# Editing an antibody Fv against a CsbD family protein

The target is a CsbD family protein from Actinomycetes, possibly one domain of it: MGLDDKIEHAAEEAKGKVKEGVGRATDDERLEAEGRGDQASANVKQAGDKAADAVDDVKDAFKK

The starting Fv, numbered sequentially along its heavy (H:) and light (L:) chains: VH: EVQLVESGGGLVQPGRSLRLSCAASGFSSNILFMHWVRQAPGKGLEWVSGIIWVIDRIDYADSVKGRFTISRDNAKNSLYLQMNSLRAEDTALYYCAKGDFDTTTGNLYIDYWGQGTLVTVSS VL: DIQMTQSPSSLSASVGDRVTITCRASQSIITDLNWFQHKPGKAPKLLIYGASRLQSGVPSRFSGSGSGTDFTLTISSLQPEDFATYYCQQELLLVPSTFGQGTKLEIK

Predicted starting complex, target first:
């Protein structure tokens, strides 16, 4: 569940890297920029994953 | 004519090494995604290793990690699989495969396969 | 590793039948699922990529659907040349990749 989200966000980042690489290799500036944008979006989602983990850790620390 | 041709298979004893080659020809552009996939007798397809050239990414199936090494020679347009410490369970028909990437969907898929080269690991 | 489980392992069907083969992933793979046909003595052949996209040159009787963890390959009207083993493959992280164990389709 939480692991699935993290892996899906990692997959989005990996695909963005490939899109950027293919764009560069084929001299396609639009595709390269889309790849960078996809990576940025994935990184934001991954930052959200880490924030959610921190909230859960705090909640778990207060449970008895 | 687009072709992937594997070679280097054969009969070897357990613990020995073997190097498979895959020669690509007839492709209009550089091949950016390559895989090795094997099929043991009476079994299904098993992904072995892959290389994504444009991001310098290589990975292996757990069953071969540390024993097999994938590599590419761009000058010869060739893919290799160095197989060390071979075991009986590595006996299989080894396919070389080429991938392509759908830039709209972000999907990677295998669009060409070779005929395979047979590796038999037996005493 | 992401495990891919196909159902059924084998089946028999008649020409003209609608056949459905399923593939389940051990975690969400979004739509990063490919289908292959493999006949004895030949190299595997791509049928469907991205869960639902028909590869060029593949007959339109083949279709794919699904997202997340549950996927299907459908043959709308089975032909004699369709007996083969069918494999699903995930490429969620591009590499590593995994195949399902295969589904053998026999024509009555």

The structures and changes in binding described here all come from computation, not measurement.

## Mutant 1

Following H:Ile55→Ser and H:Phe101→Glu, the predicted complex with the target is less stable. In the parent sequence, the best design so far, H:Ile55 in CDR-H2 lies against Lys17 and Val18 (residues without a prefix are the target's), while H:Phe101 in CDR-H3 covers Val18 and Lys19. Serine makes no lasting contact, and glutamate keeps only Lys19. The Fv shifts, losing contacts with Ala10, Ala14 and Leu31 too. Stripping the nonpolar cover from Val18 is a likely cause.

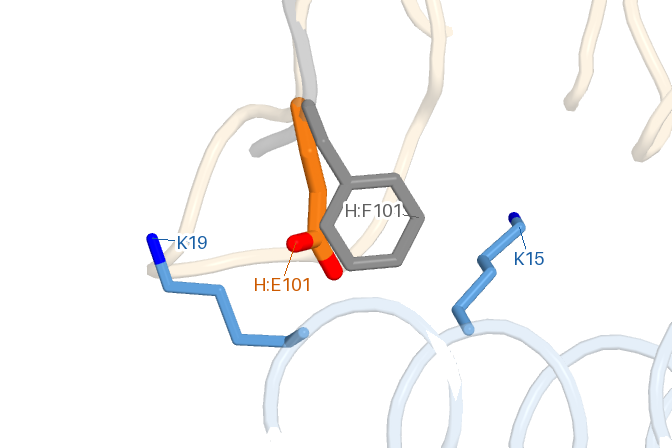
H:Phe101→Glu near Lys15 and Lys19, with the old binder laid onto the new pose; the old side chain is gray, the new one orange and target residues blue. Dashes in these pictures mark polar contacts in a single prediction; the discussion ignores those that don't recur across predictions.

## Mutant 2

Per the model, combining H:Val54→Leu, L:Ser28→Pro and L:Asp32→Met probably lowers affinity for the target. H:Val54 sits against Gly21 and Val22, whereas leucine keeps only Gly21. Proline turns a glancing contact with Asp4 into a closer one. Methionine still meets Lys15 but cannot form the salt bridge that L:Asp32 makes from CDR-L1, and that lost charge pair may explain part of the decline.

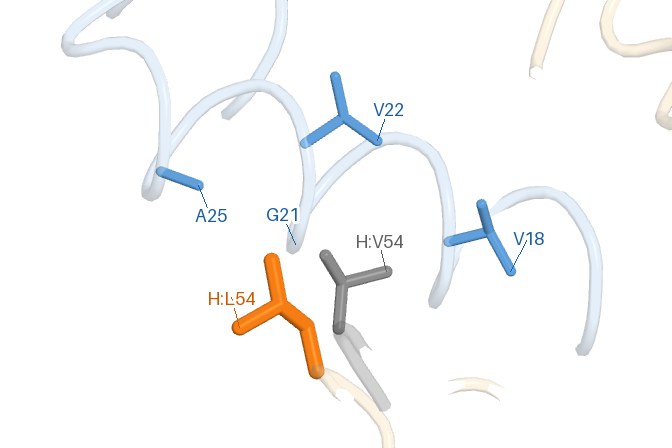
H:Val54→Leu beside Val18, Gly21, Val22 and Ala25.

## Mutant 3

The binder bearing H:Leu32→Asn, H:Thr103→Ile and L:Leu93→Ser is predicted to engage the target about as tightly as the parent sequence does. Asparagine only grazes Val22, as leucine does, and isoleucine takes over threonine's contact with Leu31. In CDR-L3, serine gives up Ala10 and Ala11 and merely brushes Ala14, while H:Phe101 leaves Val18. The contacts do not explain why these losses cost so little. The parent stays.

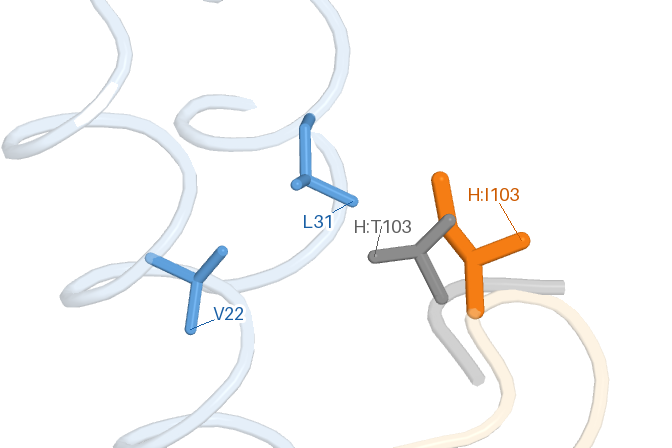
H:Thr103→Ile with Val22 and Leu31.

## Mutant 4

Following H:Phe33→Ile and L:Ile30→Val, the modelled complex is about equally stable, and neither edit is kept. Valine, one carbon shorter, still rests against Glu8. Isoleucine loses the contact that the H:Phe33 ring makes with Val18 from CDR-H1, perhaps tolerably because other side chains also surround that valine.

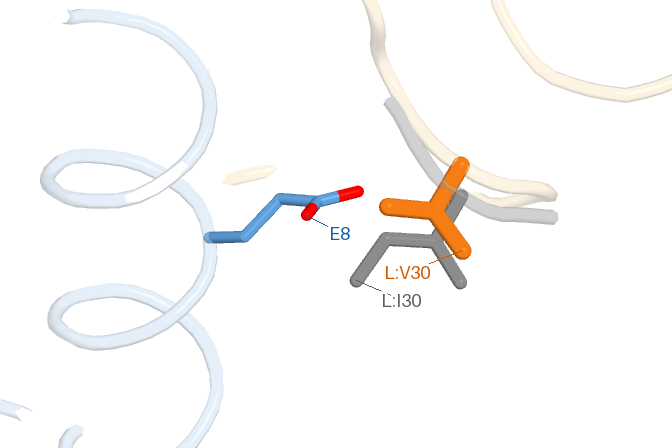
L:Ile30→Val next to Glu8.

## Mutant 5

Per the model, H:Phe101→Tyr with L:Leu93→Met probably leaves affinity essentially unchanged. Tyrosine preserves the ring against Val18 and Lys19 and also reaches Val22, while methionine covers Ala10 and Ala11 as leucine does. However, H:Phe33 loses Val18 and H:Thr103 loses Leu31. Gains and losses appear to cancel, and the parent stays.

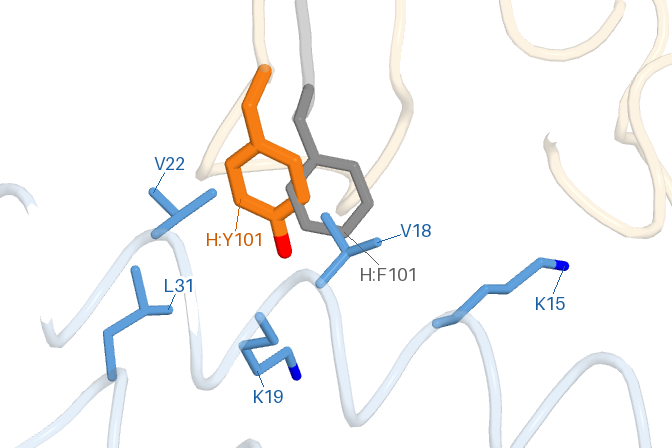
H:Phe101→Tyr among Lys15, Val18, Lys19, Val22 and Leu31.

## Mutant 6

The binder bearing H:Ile55→Phe and L:Asp32→Pro is expected to engage the target far less tightly than the parent sequence does. It cannot be placed reliably, so its contacts are unknown. Proline removes the charge that pairs with Lys15 and constrains the CDR-L1 backbone, and a rigid ring may fit poorly where isoleucine meets Lys17 and Val18. Either could be responsible.

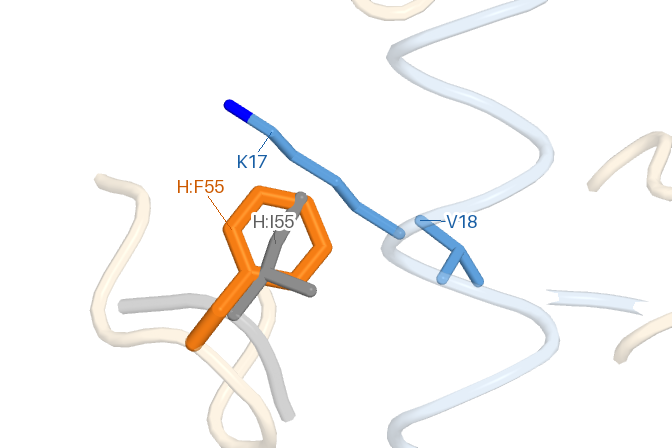
H:Ile55→Phe with Lys17 and Val18.

## Mutant 7

Following H:Ile55→Phe, H:Thr103→Ile and L:Ser28→Asp, the computed complex is less stable, and again its arrangement is uncertain. H:Thr103→Ile appears without net harm in mutant 3, so suspicion falls on the other edits. Phenylalanine at H:55 is shared with mutant 6, and the new aspartate would bring a negative charge close to Asp4.

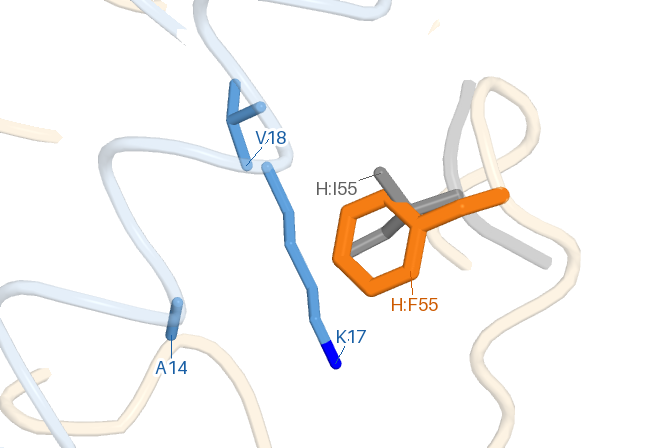
H:Ile55→Phe with Ala14, Lys17 and Val18.

## Mutant 8

Per the model, H:Leu32→Tyr with L:Ser28→Met probably boosts affinity for the target. The old side chains only skim Val22 and Asp4, at opposite ends of the helical face. Tyrosine now spreads over Val22, Ala25 and Thr26, and methionine lies along Asp4 and Ile7. CDR-L3 adjusts, with L:Leu93 trading Ala10 for Lys15 and L:Leu94 trading Ala14 for Ile7 and Ala10.

The larger side chains plausibly bury nonpolar surface previously left open, though their shares cannot be separated. This mutant becomes the parent sequence.

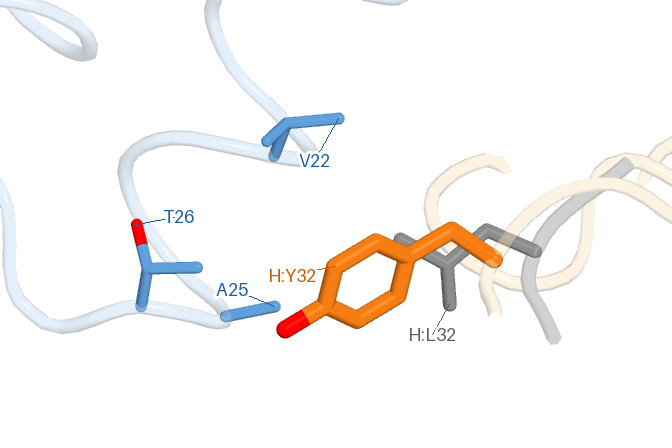
H:Leu32→Tyr with Val22, Ala25 and Thr26.

## Mutant 9

The binder bearing H:Thr104→Leu, L:Met28→Arg and L:Leu94→Met is predicted to engage the target less tightly than the parent sequence does. Neither residue at H:104 holds a contact. Arginine forms a salt bridge with Glu8 but abandons Asp4 and Ile7. Methionine at L:94 keeps Ala10 and Ala11 without Ile7, and L:Leu92 moves from Ile7 to Ala11. An exposed charge pair seems poor compensation for uncovering Ile7.

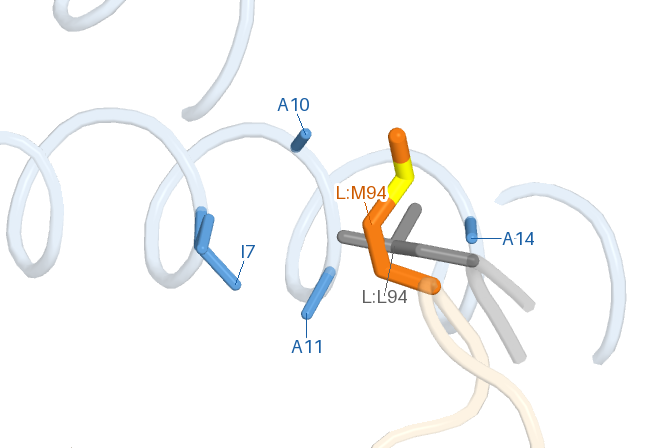
L:Leu94→Met with Ile7, Ala10, Ala11 and Ala14.

## Mutant 10

Following H:Tyr32→Lys and H:Val54→Thr, the predicted complex is far less stable, with no dependable binding geometry. Lysine replaces the ring covering Val22, Ala25 and Thr26 with a flexible, charged chain, and threonine puts a hydroxyl where valine meets Gly21. Making both neighbors of this largely nonpolar patch more polar could account for the drop.

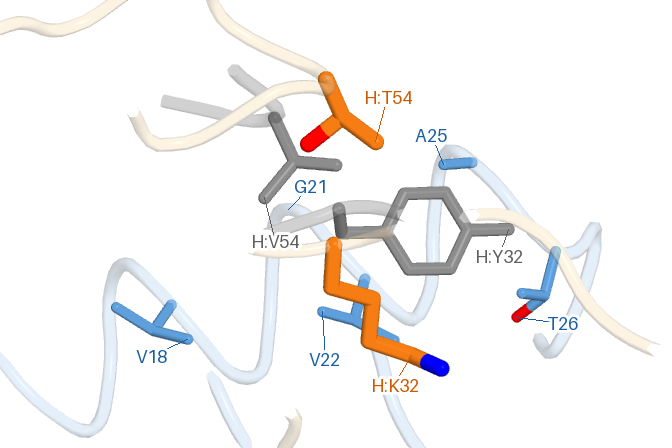
H:Tyr32→Lys and H:Val54→Thr laid onto the parent's pose, with Val18, Gly21, Val22, Ala25 and Thr26.

## Mutant 11

Per the model, H:Ile52→Val with L:Leu94→Phe probably lowers affinity. Position H:52 only brushes Val18 with either residue. Phenylalanine adds Ala14 to leucine's Ile7, Ala10 and Ala11, and L:Leu93 gains Val18. But L:Leu92 loses Ile7, and a backbone hydrogen bond between H:Thr103 and Lys19, present in the parent, disappears. The ring may win its extra contact by displacing others.

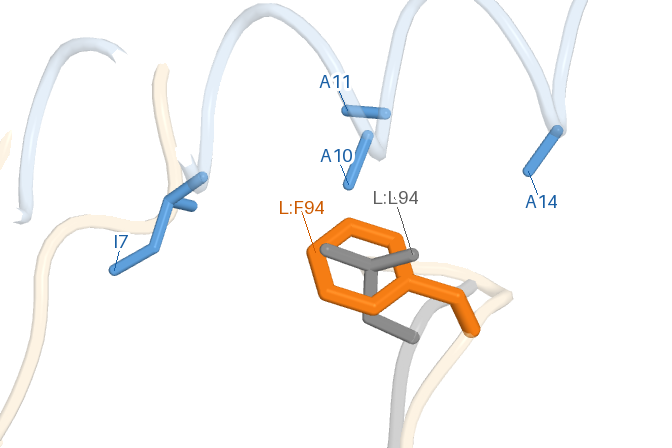
L:Leu94→Phe with Ile7, Ala10, Ala11 and Ala14.

## Mutant 12

The binder bearing H:Ile52→Trp and H:Phe101→Leu is expected to engage the target less tightly than the parent sequence does. Despite its size, tryptophan does not hold even isoleucine's slight contact with Val18. Leucine keeps Val18 and Lys19 and adds Val22. Elsewhere, H:Tyr32 loses Ala25, L:Leu92 loses Ile7 and L:Leu93 loses Lys15, suggesting that the Fv seats less well overall.

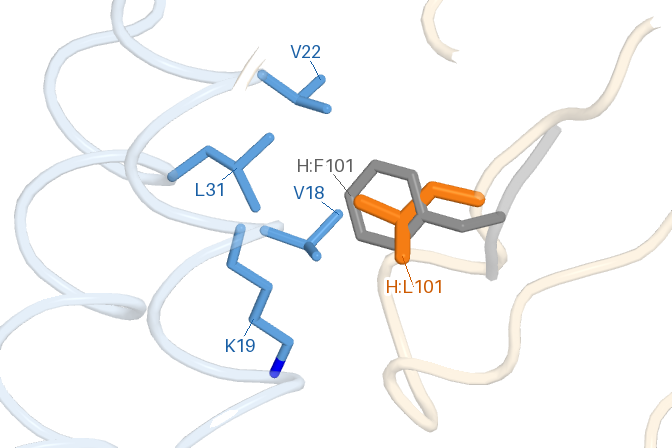
H:Phe101→Leu with Val18, Lys19, Val22 and Leu31.

## Mutant 13

Following H:Asn107→Thr, L:Asp32→Gly and L:Leu94→Arg, the modelled complex is much less stable, and its geometry cannot be trusted. Glycine deletes the salt bridge to Lys15, a residue that H:Asn107 only grazes. Arginine brings a charge to the position facing Ile7, Ala10 and Ala11, which cannot neutralize it. Both are plausible liabilities, and the threonine may contribute too.

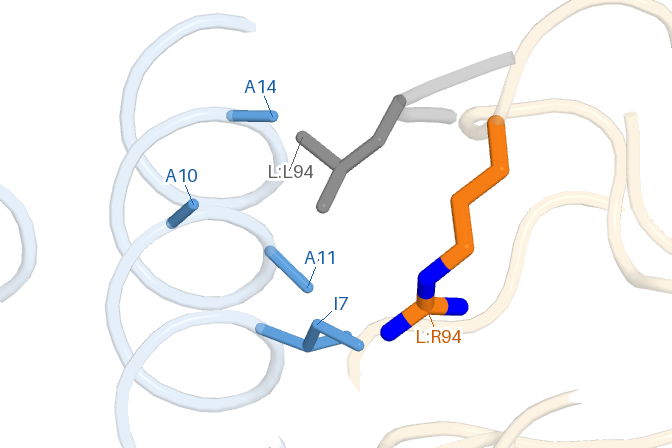
L:Leu94→Arg laid onto the parent's pose, with Ile7, Ala10, Ala11 and Ala14.

## Mutant 14

Per the model, combining H:Tyr32→Leu, H:Asn107→His and L:Met28→Ser probably lowers affinity. Two of these edits undo mutant 8: leucine merely skims Val22 and Ala25, and serine does the same at Asp4 and Ile7. Histidine, like asparagine, hardly meets Lys15. CDR-L3 slips back toward the alanines, and the H:Thr103 hydrogen bond is lost. This supports the value of the tyrosine and methionine as a pair.

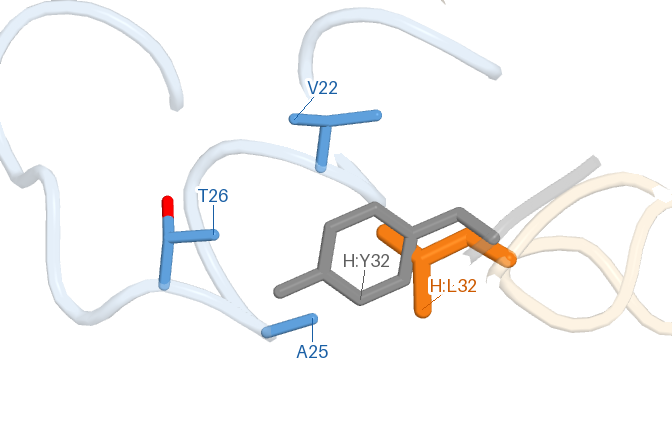
H:Tyr32→Leu with Val22, Ala25 and Thr26.

## Mutant 15

The binder bearing L:Met28→Lys and L:Leu92→Met is predicted to engage the target less tightly than the parent sequence does. Methionine at L:92 preserves leucine's contact with Ile7. Lysine keeps Asp4 but leaves Ile7, as does L:Leu94. As in mutant 9, a positive charge near the acidic residues does not seem to repay the lost nonpolar contact.

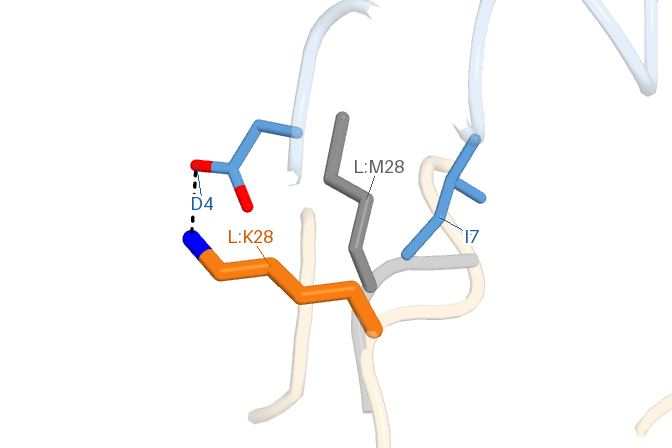
L:Met28→Lys with Asp4 and Ile7.

## Mutant 16

Following H:Ile31→Leu, H:Gly106→Leu and L:Leu92→Phe, the computed complex is more stable. Position H:31 has no lasting contact before or after. In CDR-H3, glycine only brushes Lys15, whereas leucine lies against it and forms a backbone hydrogen bond to it. Phenylalanine keeps Ile7 and extends to Ala11. H:Val54 regains Val22 and L:Leu93 gains Val18, while H:Tyr32 leaves Val22, L:Leu94 leaves Ile7 and H:Thr103 loses its hydrogen bond.

Fuller packing around Lys15 and Ala11 is a reasonable explanation, though no edit is tested alone. All three enter the parent sequence.

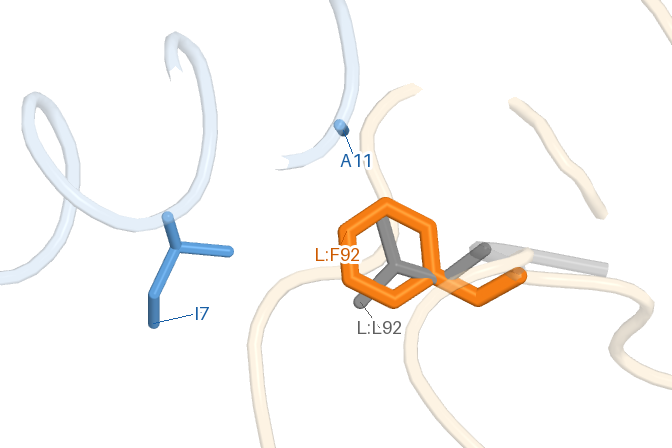
L:Leu92→Phe with Ile7 and Ala11.

## Mutant 17

Per the model, L:Gln27→Leu with L:Leu93→Ile probably makes little difference to affinity. Leucine rests on Ile7 just as glutamine does. Isoleucine keeps Ala14 and Lys15 and exchanges Val18 for Ala11, so a similar amount of surface presumably stays covered. The parent is retained.

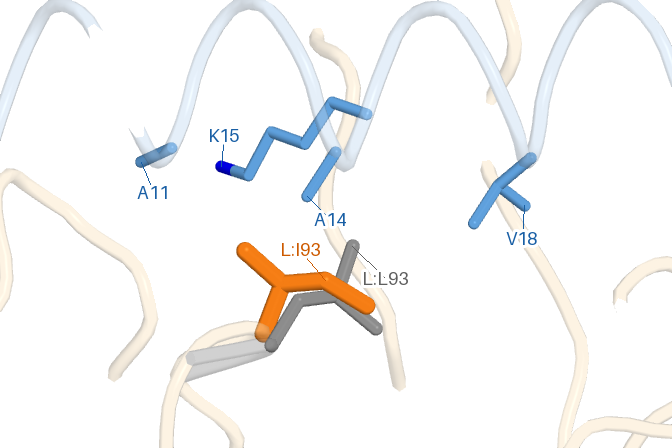
L:Leu93→Ile with Ala11, Ala14, Lys15 and Val18.

## Mutant 18

The binder bearing H:Phe33→Val and H:Asn107→Thr is expected to engage the target far less tightly than the parent sequence does, and no reliable placement emerges. H:Phe33 now spans Val18 and Val22, which valine may be too short to do. Yet isoleucine is tolerated there in mutant 4, on an earlier parent, and H:Asn107→Thr also occurs in mutant 13. The asparagine may matter for loop shape despite its slight contact with Lys15, so the cause remains open.

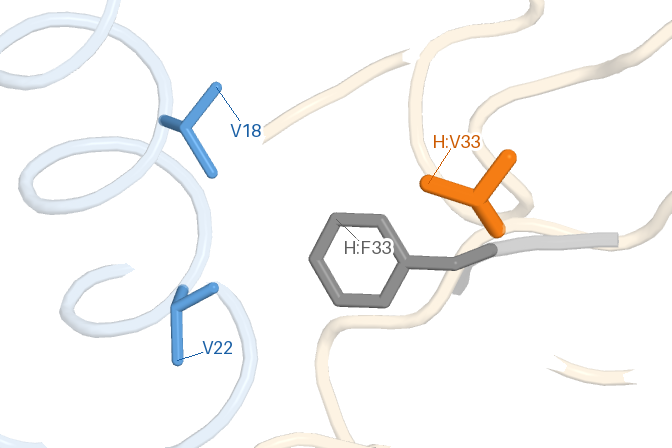
H:Phe33→Val laid onto the parent's pose, with Val18 and Val22.

## The resulting design

The best design is mutant 16, which carries H:Ile31→Leu, H:Leu32→Tyr, H:Gly106→Leu, L:Ser28→Met and L:Leu92→Phe. It is predicted to bind far better than the starting Fv, with moderate confidence in the modelled interface.

Its sequence: VH: EVQLVESGGGLVQPGRSLRLSCAASGFSSNLYFMHWVRQAPGKGLEWVSGIIWVIDRIDYADSVKGRFTISRDNAKNSLYLQMNSLRAEDTALYYCAKGDFDTTTLNLYIDYWGQGTLVTVSS VL: DIQMTQSPSSLSASVGDRVTITCRASQMIITDLNWFQHKPGKAPKLLIYGASRLQSGVPSRFSGSGSGTDFTLTISSLQPEDFATYYCQQEFLLVPSTFGQGTKLEIK

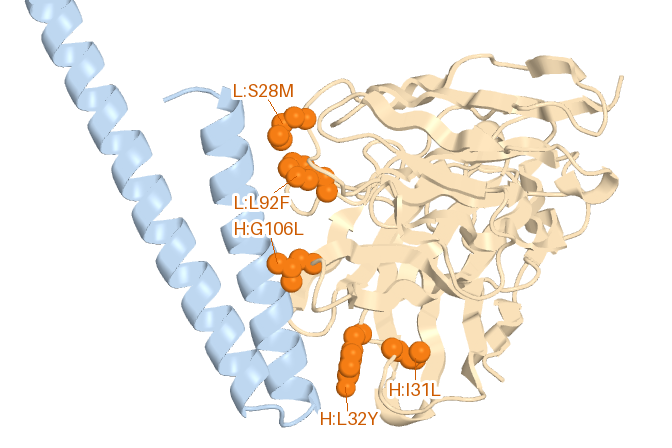
The final complex, with the target pale blue, the binder pale orange and the side chains that differ from the start as orange spheres.

## What this target wants

The predictions favor nonpolar cover along the whole helical face. At one end, L:Met28 and L:Phe92 meet Ile7, alongside L:Gln27, while L:Ile30 rests on Glu8 and L:Leu94 covers Ala10 and Ala11. In the middle, Val18 is surrounded by H:Phe33, H:Ile55, H:Phe101 and L:Leu93. At the other end, the favored arrangement has a compact H:Val54 against Gly21 and Val22, an aromatic H:Tyr32 over Ala25 and Thr26, and H:Thr103 on Leu31. Lys15 appears best served by a salt bridge from L:Asp32, together with packing and a backbone hydrogen bond from H:Leu106.

Conservative changes look tolerable at L:30 and H:103, as does tyrosine at H:101, and L:93 accepts varied side chains. Because edits come in groups, the cautions are inferences. The predictions argue against removing L:Asp32, replacing H:Ile55 with serine or phenylalanine, putting threonine at H:107, or introducing charge at H:32, H:101, L:28 or L:94. They favor added bulk where it closes a gap to the helix, but not on size alone, as the mutants with tryptophan at H:52 and phenylalanine at L:94 suggest.